# Editing a minibinder against a polyketide cyclase/dehydrase

Target, a polyketide cyclase/dehydrase: MPTESRHLTVSIERPADRVYAYVRDPAHLPEWAAGLAAGIRRERGEWVADSPMGRVLVRFVPVNEYGVLDHDVVLPDGTTTTNPVRVLADGADSEVVFTLRRQPGTTDEAFAADAEAITADLATLKRVLEAD

Starting binder, 86 residues: SGFFGFGVPASLLTKEEAIRQLKWILKLIKHYLKNMDSPKYKHKRDSYIRYLKSLKELYEKVGDDLDEDVKKQSEKYIEIYKKLMQ

Modelled complex:
């Protein structure tokens, strides 16, 4: 059965290459991802953050020309969530698409709460980028 | 869900999970208040409001199970939230 998904979007009044360059650098995550406000750090070639679930790893796909910002979040027990993310050109502006996938066992209430949290983070990303 | 979606409703957490989440949110609130005047944090007021709301919900679930210093700190921030929502 296909995984249920929601595609959460934000329009950003900046060129796609500028949006991509900002988001691809994990050091920027604390600036717009509310759950990572306490920081992320580079340790032995990995990007590492502390969380209430323990020490998590964040792994982005290699730098590319196609606006792909897919990344894995890896929990201490090895459980891995993949978040597909795209930066799409819209003339001189951009659209960022975050694909939220329902994890096994997630209730409708929890899934909606995840969607609200990600939508809020995308709004912060817009504010950060448009303030430059 | 990823680390970006920290806003799991308190009703869906065990008591132990809720206490861990509450302590984490207290850390996030302290970090914001320490840094709120810096350029890095000027766009994060909405996140701060979200932290306060989550703290209040978690405190409603597990407040009686908290150490006294954690309880007092939580109540201080919840009072701030209540004033903001007036």
């Amino acid at each position: 059965m296909p995984t249920e998904s929601r595609h959460l979007t934000v329009s950003i009044e900046r060129p796609a290459d500028r949006v991509y360059a900002y988001v691809r650098d994990p050091a920027h995550l604390p600036e717009w991802a509310a759950g990572l406000a306490a920081g992320i750090r580079r340790e032995r070639g990995e990007w590492v953050a502390d969380s209430p679930m323990g020490r998590v790893l964040v792994r982005f796909v290699p730098v590319n020309e196609y606006g792909v910002l897919d990344h894995d979040v890896v929990l201490p027990d090895g459980t891995t969530t993949t978040n597909p993310v795209r930066v799409l050109a819209d003339g001189a502006d951009s659209e960022v698409v975050f694909t939220l996938r329902r994890q096994p066992g997630t209730t409708d209430e929890a899934f909606a709460a995840d969607a609200e949290a990600i939508t809020a983070d995308l709004a912060t990303l817009k504010r950060v980028l448009e303030a430059d | 869900s990823g680390f970006f979606g920290f806003g799991v409703p308190a009703s869906l957490l065990t008591k132990e999970e809720a206490i861990r989440q509450l302590k984490w949110i207290l850390k996030l609130i302290k970090h914001y208040l320490k840094n709120m005047d810096s350029p890095k944090y000027k766009h994060k007021r909405d996140s701060y409001i979200r932290y306060l709301k989550s703290l209040k919900e978690l405190y409603e679930k597990v407040g009686d199970d908290l150490d006294e210093d954690v309880k007092k700190q939580s109540e201080k921030y919840i009072e701030i939230y209540k004033k903001l929502m007036q």

Every structure and every change in binding described here comes from a computational model of the interface, and none is measured.

## F3Y

The F3Y mutant is predicted to bind more strongly than the starting design. In the binder's N-terminal loop, F3 rests against target L36. Tyrosine keeps that contact, reaches target A33 and forms a hydrogen bond with target H71, while the neighboring binder F4 picks up target M53.

The likely benefit is that tyrosine adds a polar tip without giving up the aromatic ring. This mutant becomes the parent, the design on which further edits are made and against which they are judged.

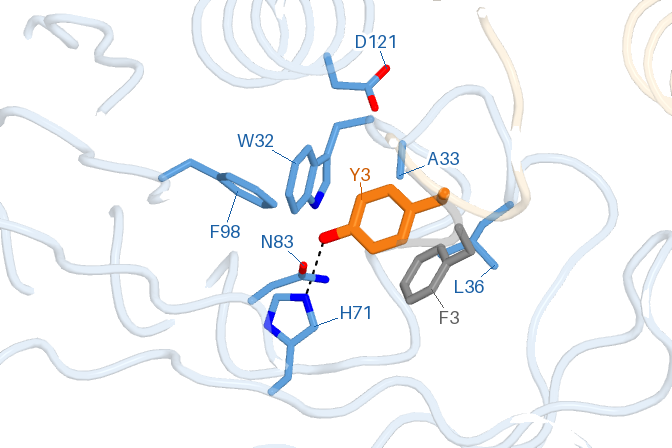
F3Y with target residues including A33, L36 and H71, showing the old side chain in gray, the new one in orange and the target in blue. These views use one predicted model apiece and draw its polar contacts as dashes; a bond that most other predictions lack is treated as absent in the text.

## F4H/L28I

Relative to the parent, F4H/L28I makes the predicted interaction much weaker. The parent's F4 lies in a largely nonpolar patch of the target that includes L36, P52, M53 and V73. Histidine leaves it for target A34, A117 and I118 and a hydrogen bond to D121. Binder Y3 also loses its bond to target H71.

In helix 1 of the binder, I28 touches target A37 and A38 just as leucine does. The rearranged loop makes F4H the likelier cause, although the edits are not tested separately. Neither is kept.

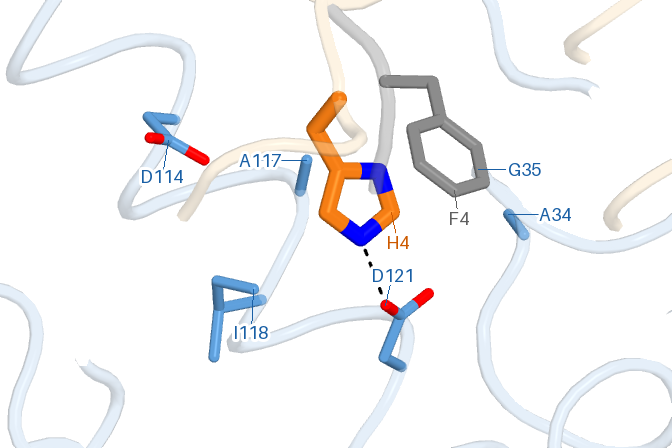
F4H near target A34, A117, I118 and D121, with the old binder laid onto the new pose.

## Y3N

The model suggests that Y3N leaves affinity lower than before. Asparagine gives up tyrosine's contacts with target A33, L36 and H71 and touches only A117. Farther away, binder H31 slips off target A38.

Asparagine can form hydrogen bonds, but it is short and has no ring. Since both phenylalanine and tyrosine reach target L36, this position appears to need aromatic bulk as well as any polar group. The parent retains Y3.

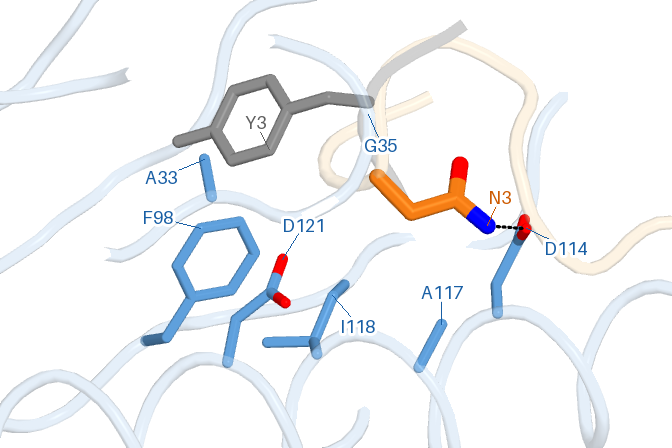
Y3N with nearby target residues, including A33, F98 and A117.

## P9Y/L28S

In predicted binding, the P9Y/L28S mutant falls far short of the parent. Binder P9 normally sits against E109 and A113 on a target helix, and binder L28 covers target A37 and A38. The model cannot place the mutant with confidence, so its new contacts are unknown.

Replacing proline frees the loop backbone and adds bulk, while serine removes most of leucine's nonpolar surface. Either could be costly, and both edits are dropped.

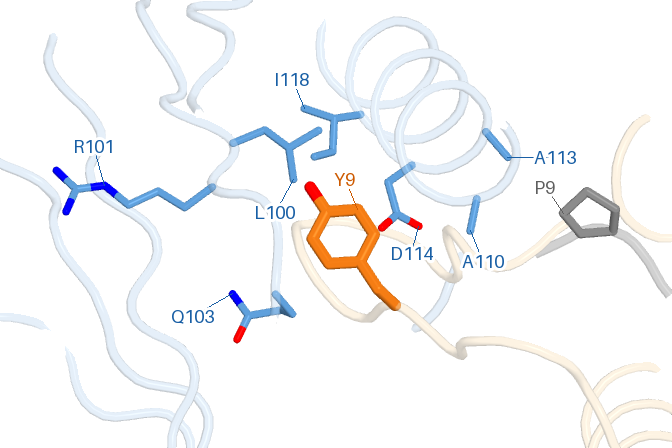
P9Y near target A110, A113 and D114, with the mutant laid onto the earlier design's pose.

## Y51V

Y51V is expected to render the binder much less potent than the parent. From helix 2 of the binder, Y51 leans against target A34 and hydrogen-bonds to its backbone. Valine makes no lasting contact with the target. Binder Y3 also moves away from target A33, L36 and H71 toward F98, D114 and A117.

A short, branched side chain presumably cannot span the gap to the target loop, and it has no hydroxyl to offer the backbone. Y51 stays.

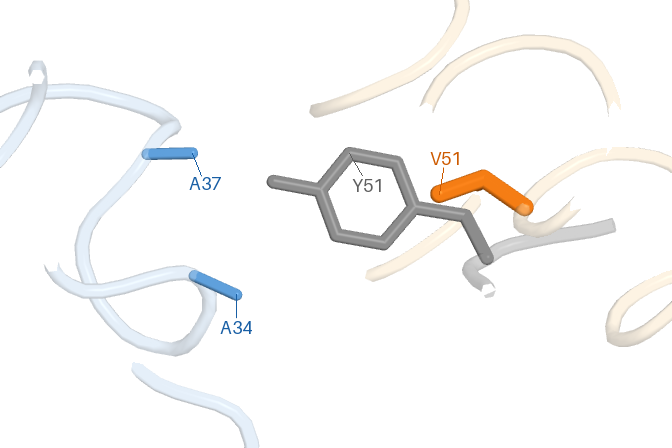
Y51V beside target A34 and A37.

## F4A/V8A

The F4A/V8A mutant is predicted to bind far less strongly than the parent. No reliable bound structure emerges, so only the old contacts can guide us. Both edits lie in the binder's N-terminal loop, where V8 has no persistent partner on the target but F4 is nestled among target L36, P52, M53 and V73.

Removing the F4 ring is the more obvious explanation, though V8 could help shape the loop. The parent keeps both residues.

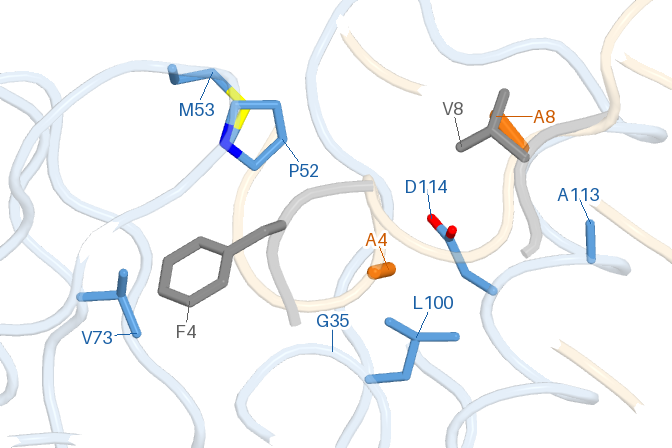
F4A/V8A near target P52, M53 and V73, with the mutant laid onto the earlier design's pose.

## Y51L

Compared with the parent, Y51L greatly weakens the modelled interaction, and the binder's placement becomes uncertain. Leucine is longer than valine, yet it too lacks the flat ring and the hydroxyl that tyrosine presents to target A34. Nonpolar bulk alone seems insufficient here, and the edit is discarded.

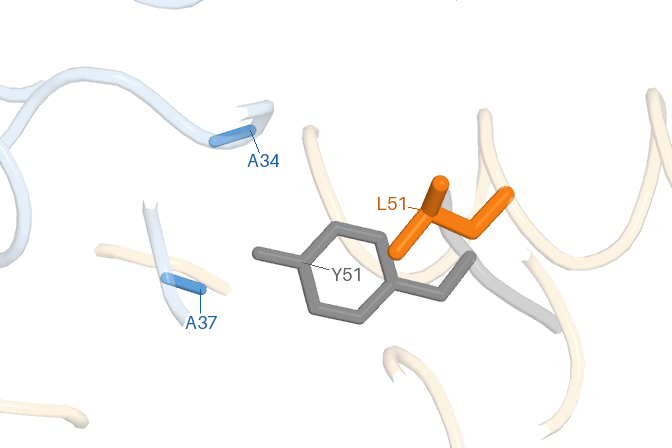
Y51L beside target A34 and A37.

## F6W

According to the model, F6W leaves affinity far below the parent's. Binder F6, in the N-terminal loop, touches target A34, and tryptophan keeps that contact while extending to G35. Elsewhere, binder F4 loses target M53 and binder H43 loses target R127.

The larger ring may nudge the binder out of its best fit, but these modest contact changes do not fully explain so large a drop. F6 is retained.

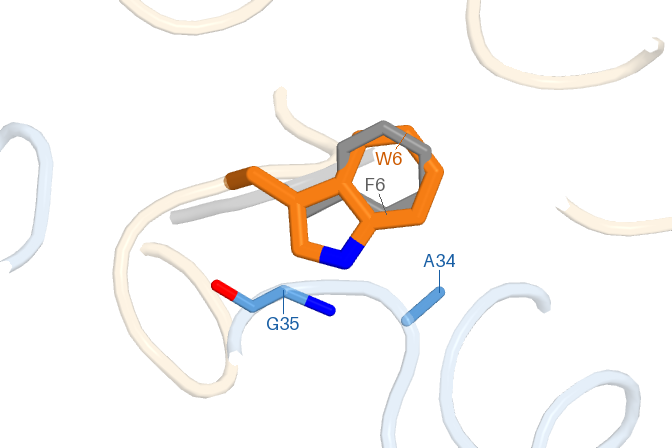
F6W against target A34 and G35.

## D46Q

The D46Q mutant is predicted to underperform the parent. D46, in helix 2 of the binder, forms a salt bridge with target R127. Glutamine still reaches that arginine, but through a hydrogen bond from a neutral amide. Binder Y3 also trades target L36 for F98 and D121, and binder F4 loses target M53.

The result suggests that a negative charge suits R127 better than polarity alone does. The parent keeps D46.

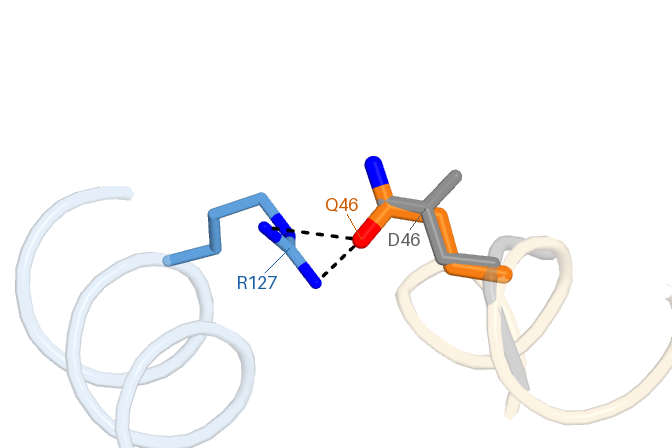
D46Q facing target R127.

## H43P

H43P is expected to make the binder less potent than the parent. H43 sits in the loop between binder helices 1 and 2, where it lies against R127, V128 and A131 of the target's C-terminal helix. Proline abandons these for target E31, and binder Y3 and F4 shed some contacts too.

Proline has little reach and restricts the backbone, so the cost could come from lost packing, a reshaped loop or both. The edit is not carried forward.

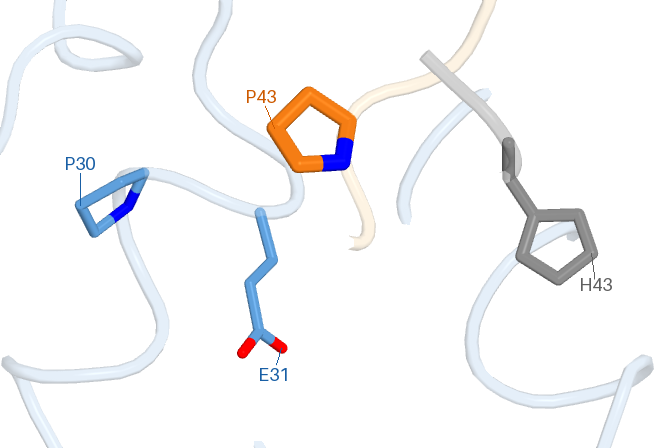
H43P near target P30 and E31, with the old binder laid onto the new pose.

## L12K

The L12K mutant is predicted to bind much less strongly than the parent. L12, in the binder's N-terminal loop, rests on target E109 and A110. A lysine might seem a natural partner for that glutamate, but the model finds no dependable arrangement of the complex.

One reading is that leucine's compact nonpolar shape matters more than a possible charge pair. L12 remains.

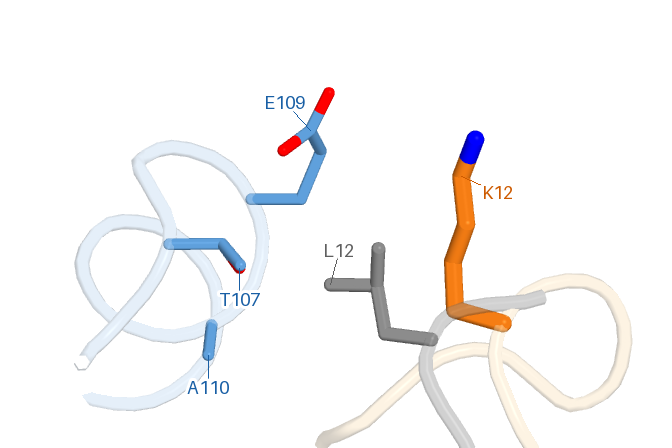
L12K near target T107, E109 and A110.

## L12M

Against the same parent, L12M makes the computed interaction much weaker, again leaving the binding geometry unresolved. Methionine is nonpolar, so lysine's charge cannot be the whole explanation at this position.

Both replacements are unbranched and flexible. Leucine's branched shape may fit better against target E109 and A110, or better support the binder's own loop. This edit is also dropped.

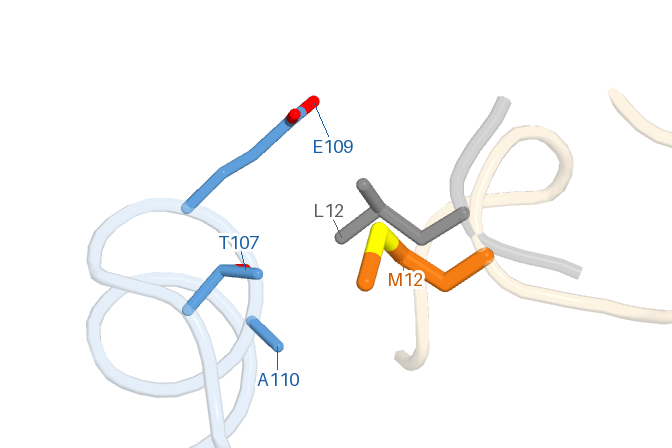
L12M near target T107, E109 and A110.

## Y41L

The model puts affinity after Y41L far lower than before. Y41, in the loop after binder helix 1, only grazes target A37 in the parent, yet the leucine mutant cannot be docked with any certainty.

So light a contact does not explain the loss. Tyrosine may help organize the binder's loop, a reminder that a residue can matter while hardly touching the target. Y41 stays.

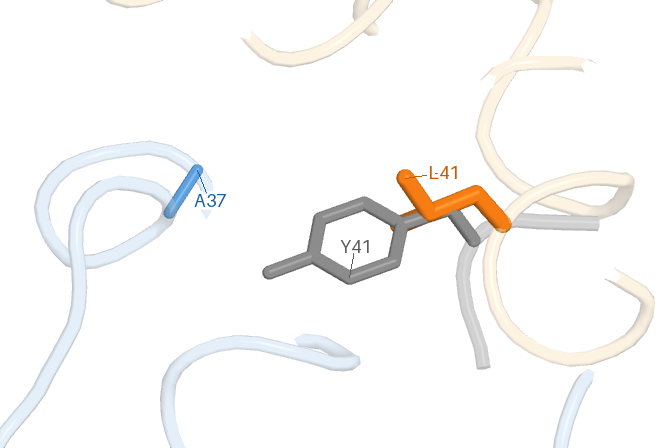
Y41L near target A37.

## L28K

The L28K mutant's predicted binding trails the parent's by a wide margin, with no trustworthy structure to inspect. In the parent, binder L28 covers the small nonpolar side chains of target A37 and A38, which offer no partner for a lysine's charge.

This single edit shows that position 28 is sensitive in its own right. Isoleucine preserved those contacts in F4H/L28I, but that pair also fared badly, so leucine remains the only supported choice and is kept.

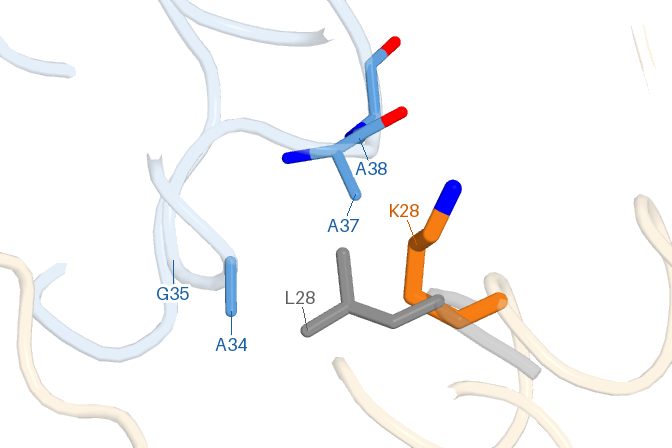
L28K near target A34, G35, A37 and A38.

## Y51G

Y51G is expected to leave the binder far less potent than the parent, and the model settles on no convincing complex. Glycine removes the entire side chain that meets target A34 and may also loosen binder helix 2.

Together with valine and leucine, it points to a need for tyrosine's ring, its hydroxyl or both. These substitutions cannot separate the two features. The parent is unchanged.

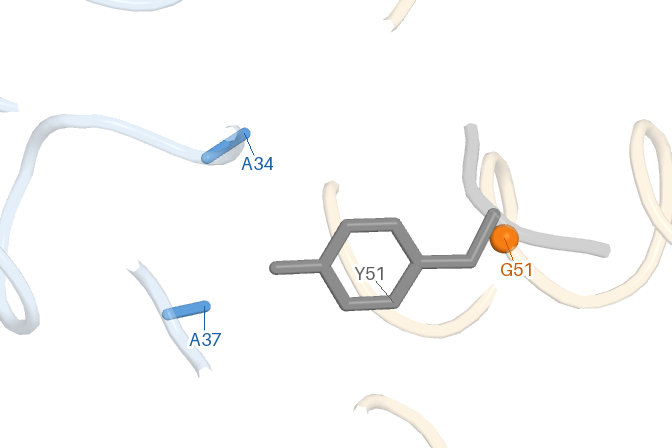
Y51G beside target A34 and A37.

## K23E/K44M

The K23E/K44M mutant is predicted to bind more strongly than the parent. Position 23, in binder helix 1, stays clear of the target as either lysine or glutamate. In the following loop, binder K44 hydrogen-bonds to the backbone of target P30, whereas methionine lies against target E31 and W32.

That nonpolar contact may be worth more than an exposed hydrogen bond, although K23E could contribute through charge or binder stability. Binder Y3 also leaves target A33, L36 and H71 for F98, A117 and a hydrogen bond from its own backbone to D114, so the H71 bond appears dispensable. Both edits enter the new parent.

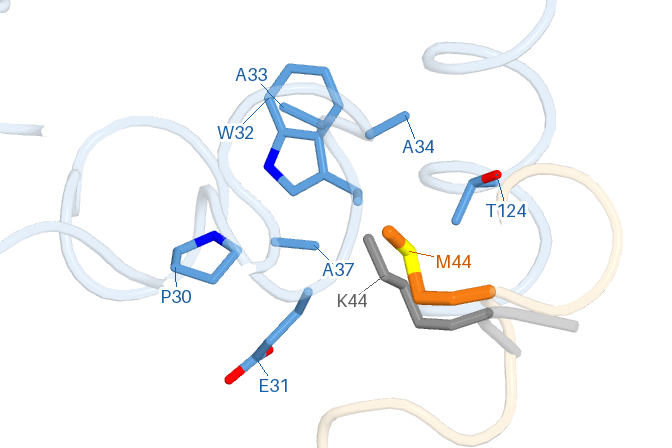
K44M with target residues including P30, E31 and W32.

## R20H/R50N

Relative to this new parent, R20H/R50N sharply weakens the predicted interaction. In binder helix 1, R20 just brushes target P52, and histidine gains a hydrogen bond to that residue's backbone. In helix 2, binder R50 runs along target A117 and A120 and forms a salt bridge with D121, all of which asparagine forfeits.

Binder Y3 also loses its bond to target D114, and binder P9 parts from target E109. Losing arginine's reach and charge at position 50 is the likelier cause, but it is not isolated. Neither edit is kept.

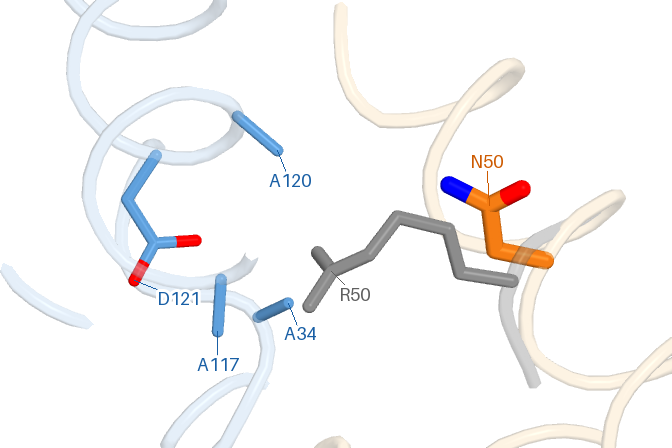
R50N near target A117, A120 and D121.

## W24F

The model suggests that W24F raises affinity above the parent's. W24, in binder helix 1, contacts target A38, D50, S51 and P52. Phenylalanine lets go of A38 but keeps the rest, while binder L28 gains target A37 and binder Y3 settles against target D114.

A smaller ring may cover the same stretch while letting neighboring residues fit more closely. The edit is carried forward.

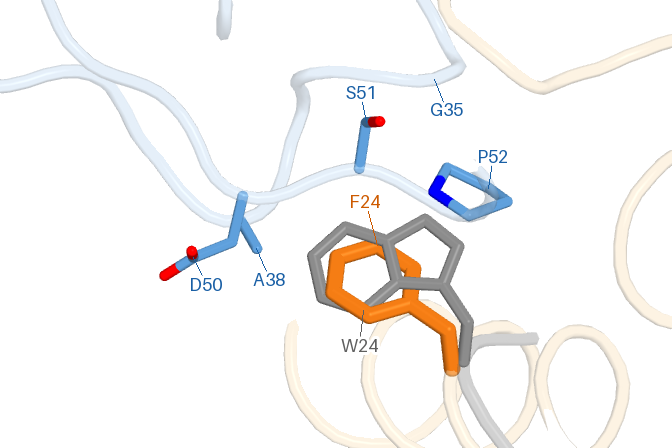
W24F with target A38, D50, S51 and P52.

## The resulting design

The best design overall is F3Y/K23E/W24F/K44M. It is predicted to bind far more strongly than the starting binder, with a confidently modelled interface.

Final sequence: SGYFGFGVPASLLTKEEAIRQLEFILKLIKHYLKNMDSPKYKHMRDSYIRYLKSLKELYEKVGDDLDEDVKKQSEKYIEIYKKLMQ

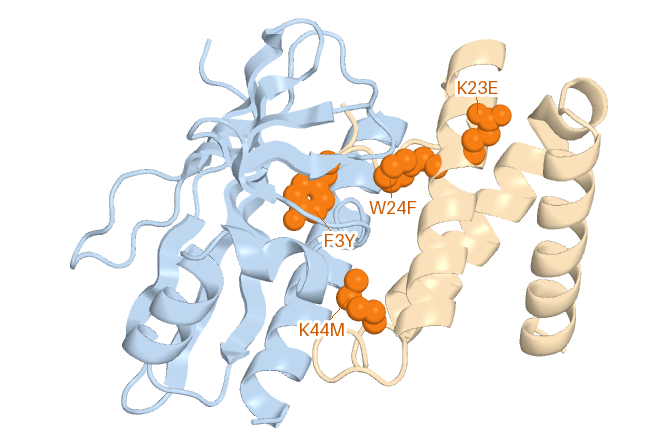
The whole final complex, with the target in pale blue, the binder in pale orange and the side chains that differ from the start as orange spheres.

## What this target wants from a binder

The predictions favor aromatic residues in the binder's N-terminal loop. Y3 ends up against target F98, A117 and I118 with hydrogen bonds to D114 and D121, F4 covers target A33, L36 and V73, and F6 meets target A34. Farther along, they favor keeping P9 and L12 against the target helix around E109.

In binder helix 1, the preference is for phenylalanine at 24 beside target P52 and leucine at 28 over target A37 and A38, where H31 adds a hydrogen bond to the A37 backbone. The next loop does best with Y41, H43 and M44, the last supported only together with E23. In helix 2, the model favors Y51 at target A34 and complementary charges, with binder D46 facing target R127 and binder R50 facing target D121.

The predictions argue against asparagine at binder position 3, tryptophan at 6 or 24, unbranched side chains at 12, lysine at 28, proline at 43, a neutral amide at 46 and nonaromatic replacements at 41 or 51. Paired edits also warn, less directly, against giving up F4, P9 or R50. Throughout, the fit of the whole interface seems to count for more than any one added contact.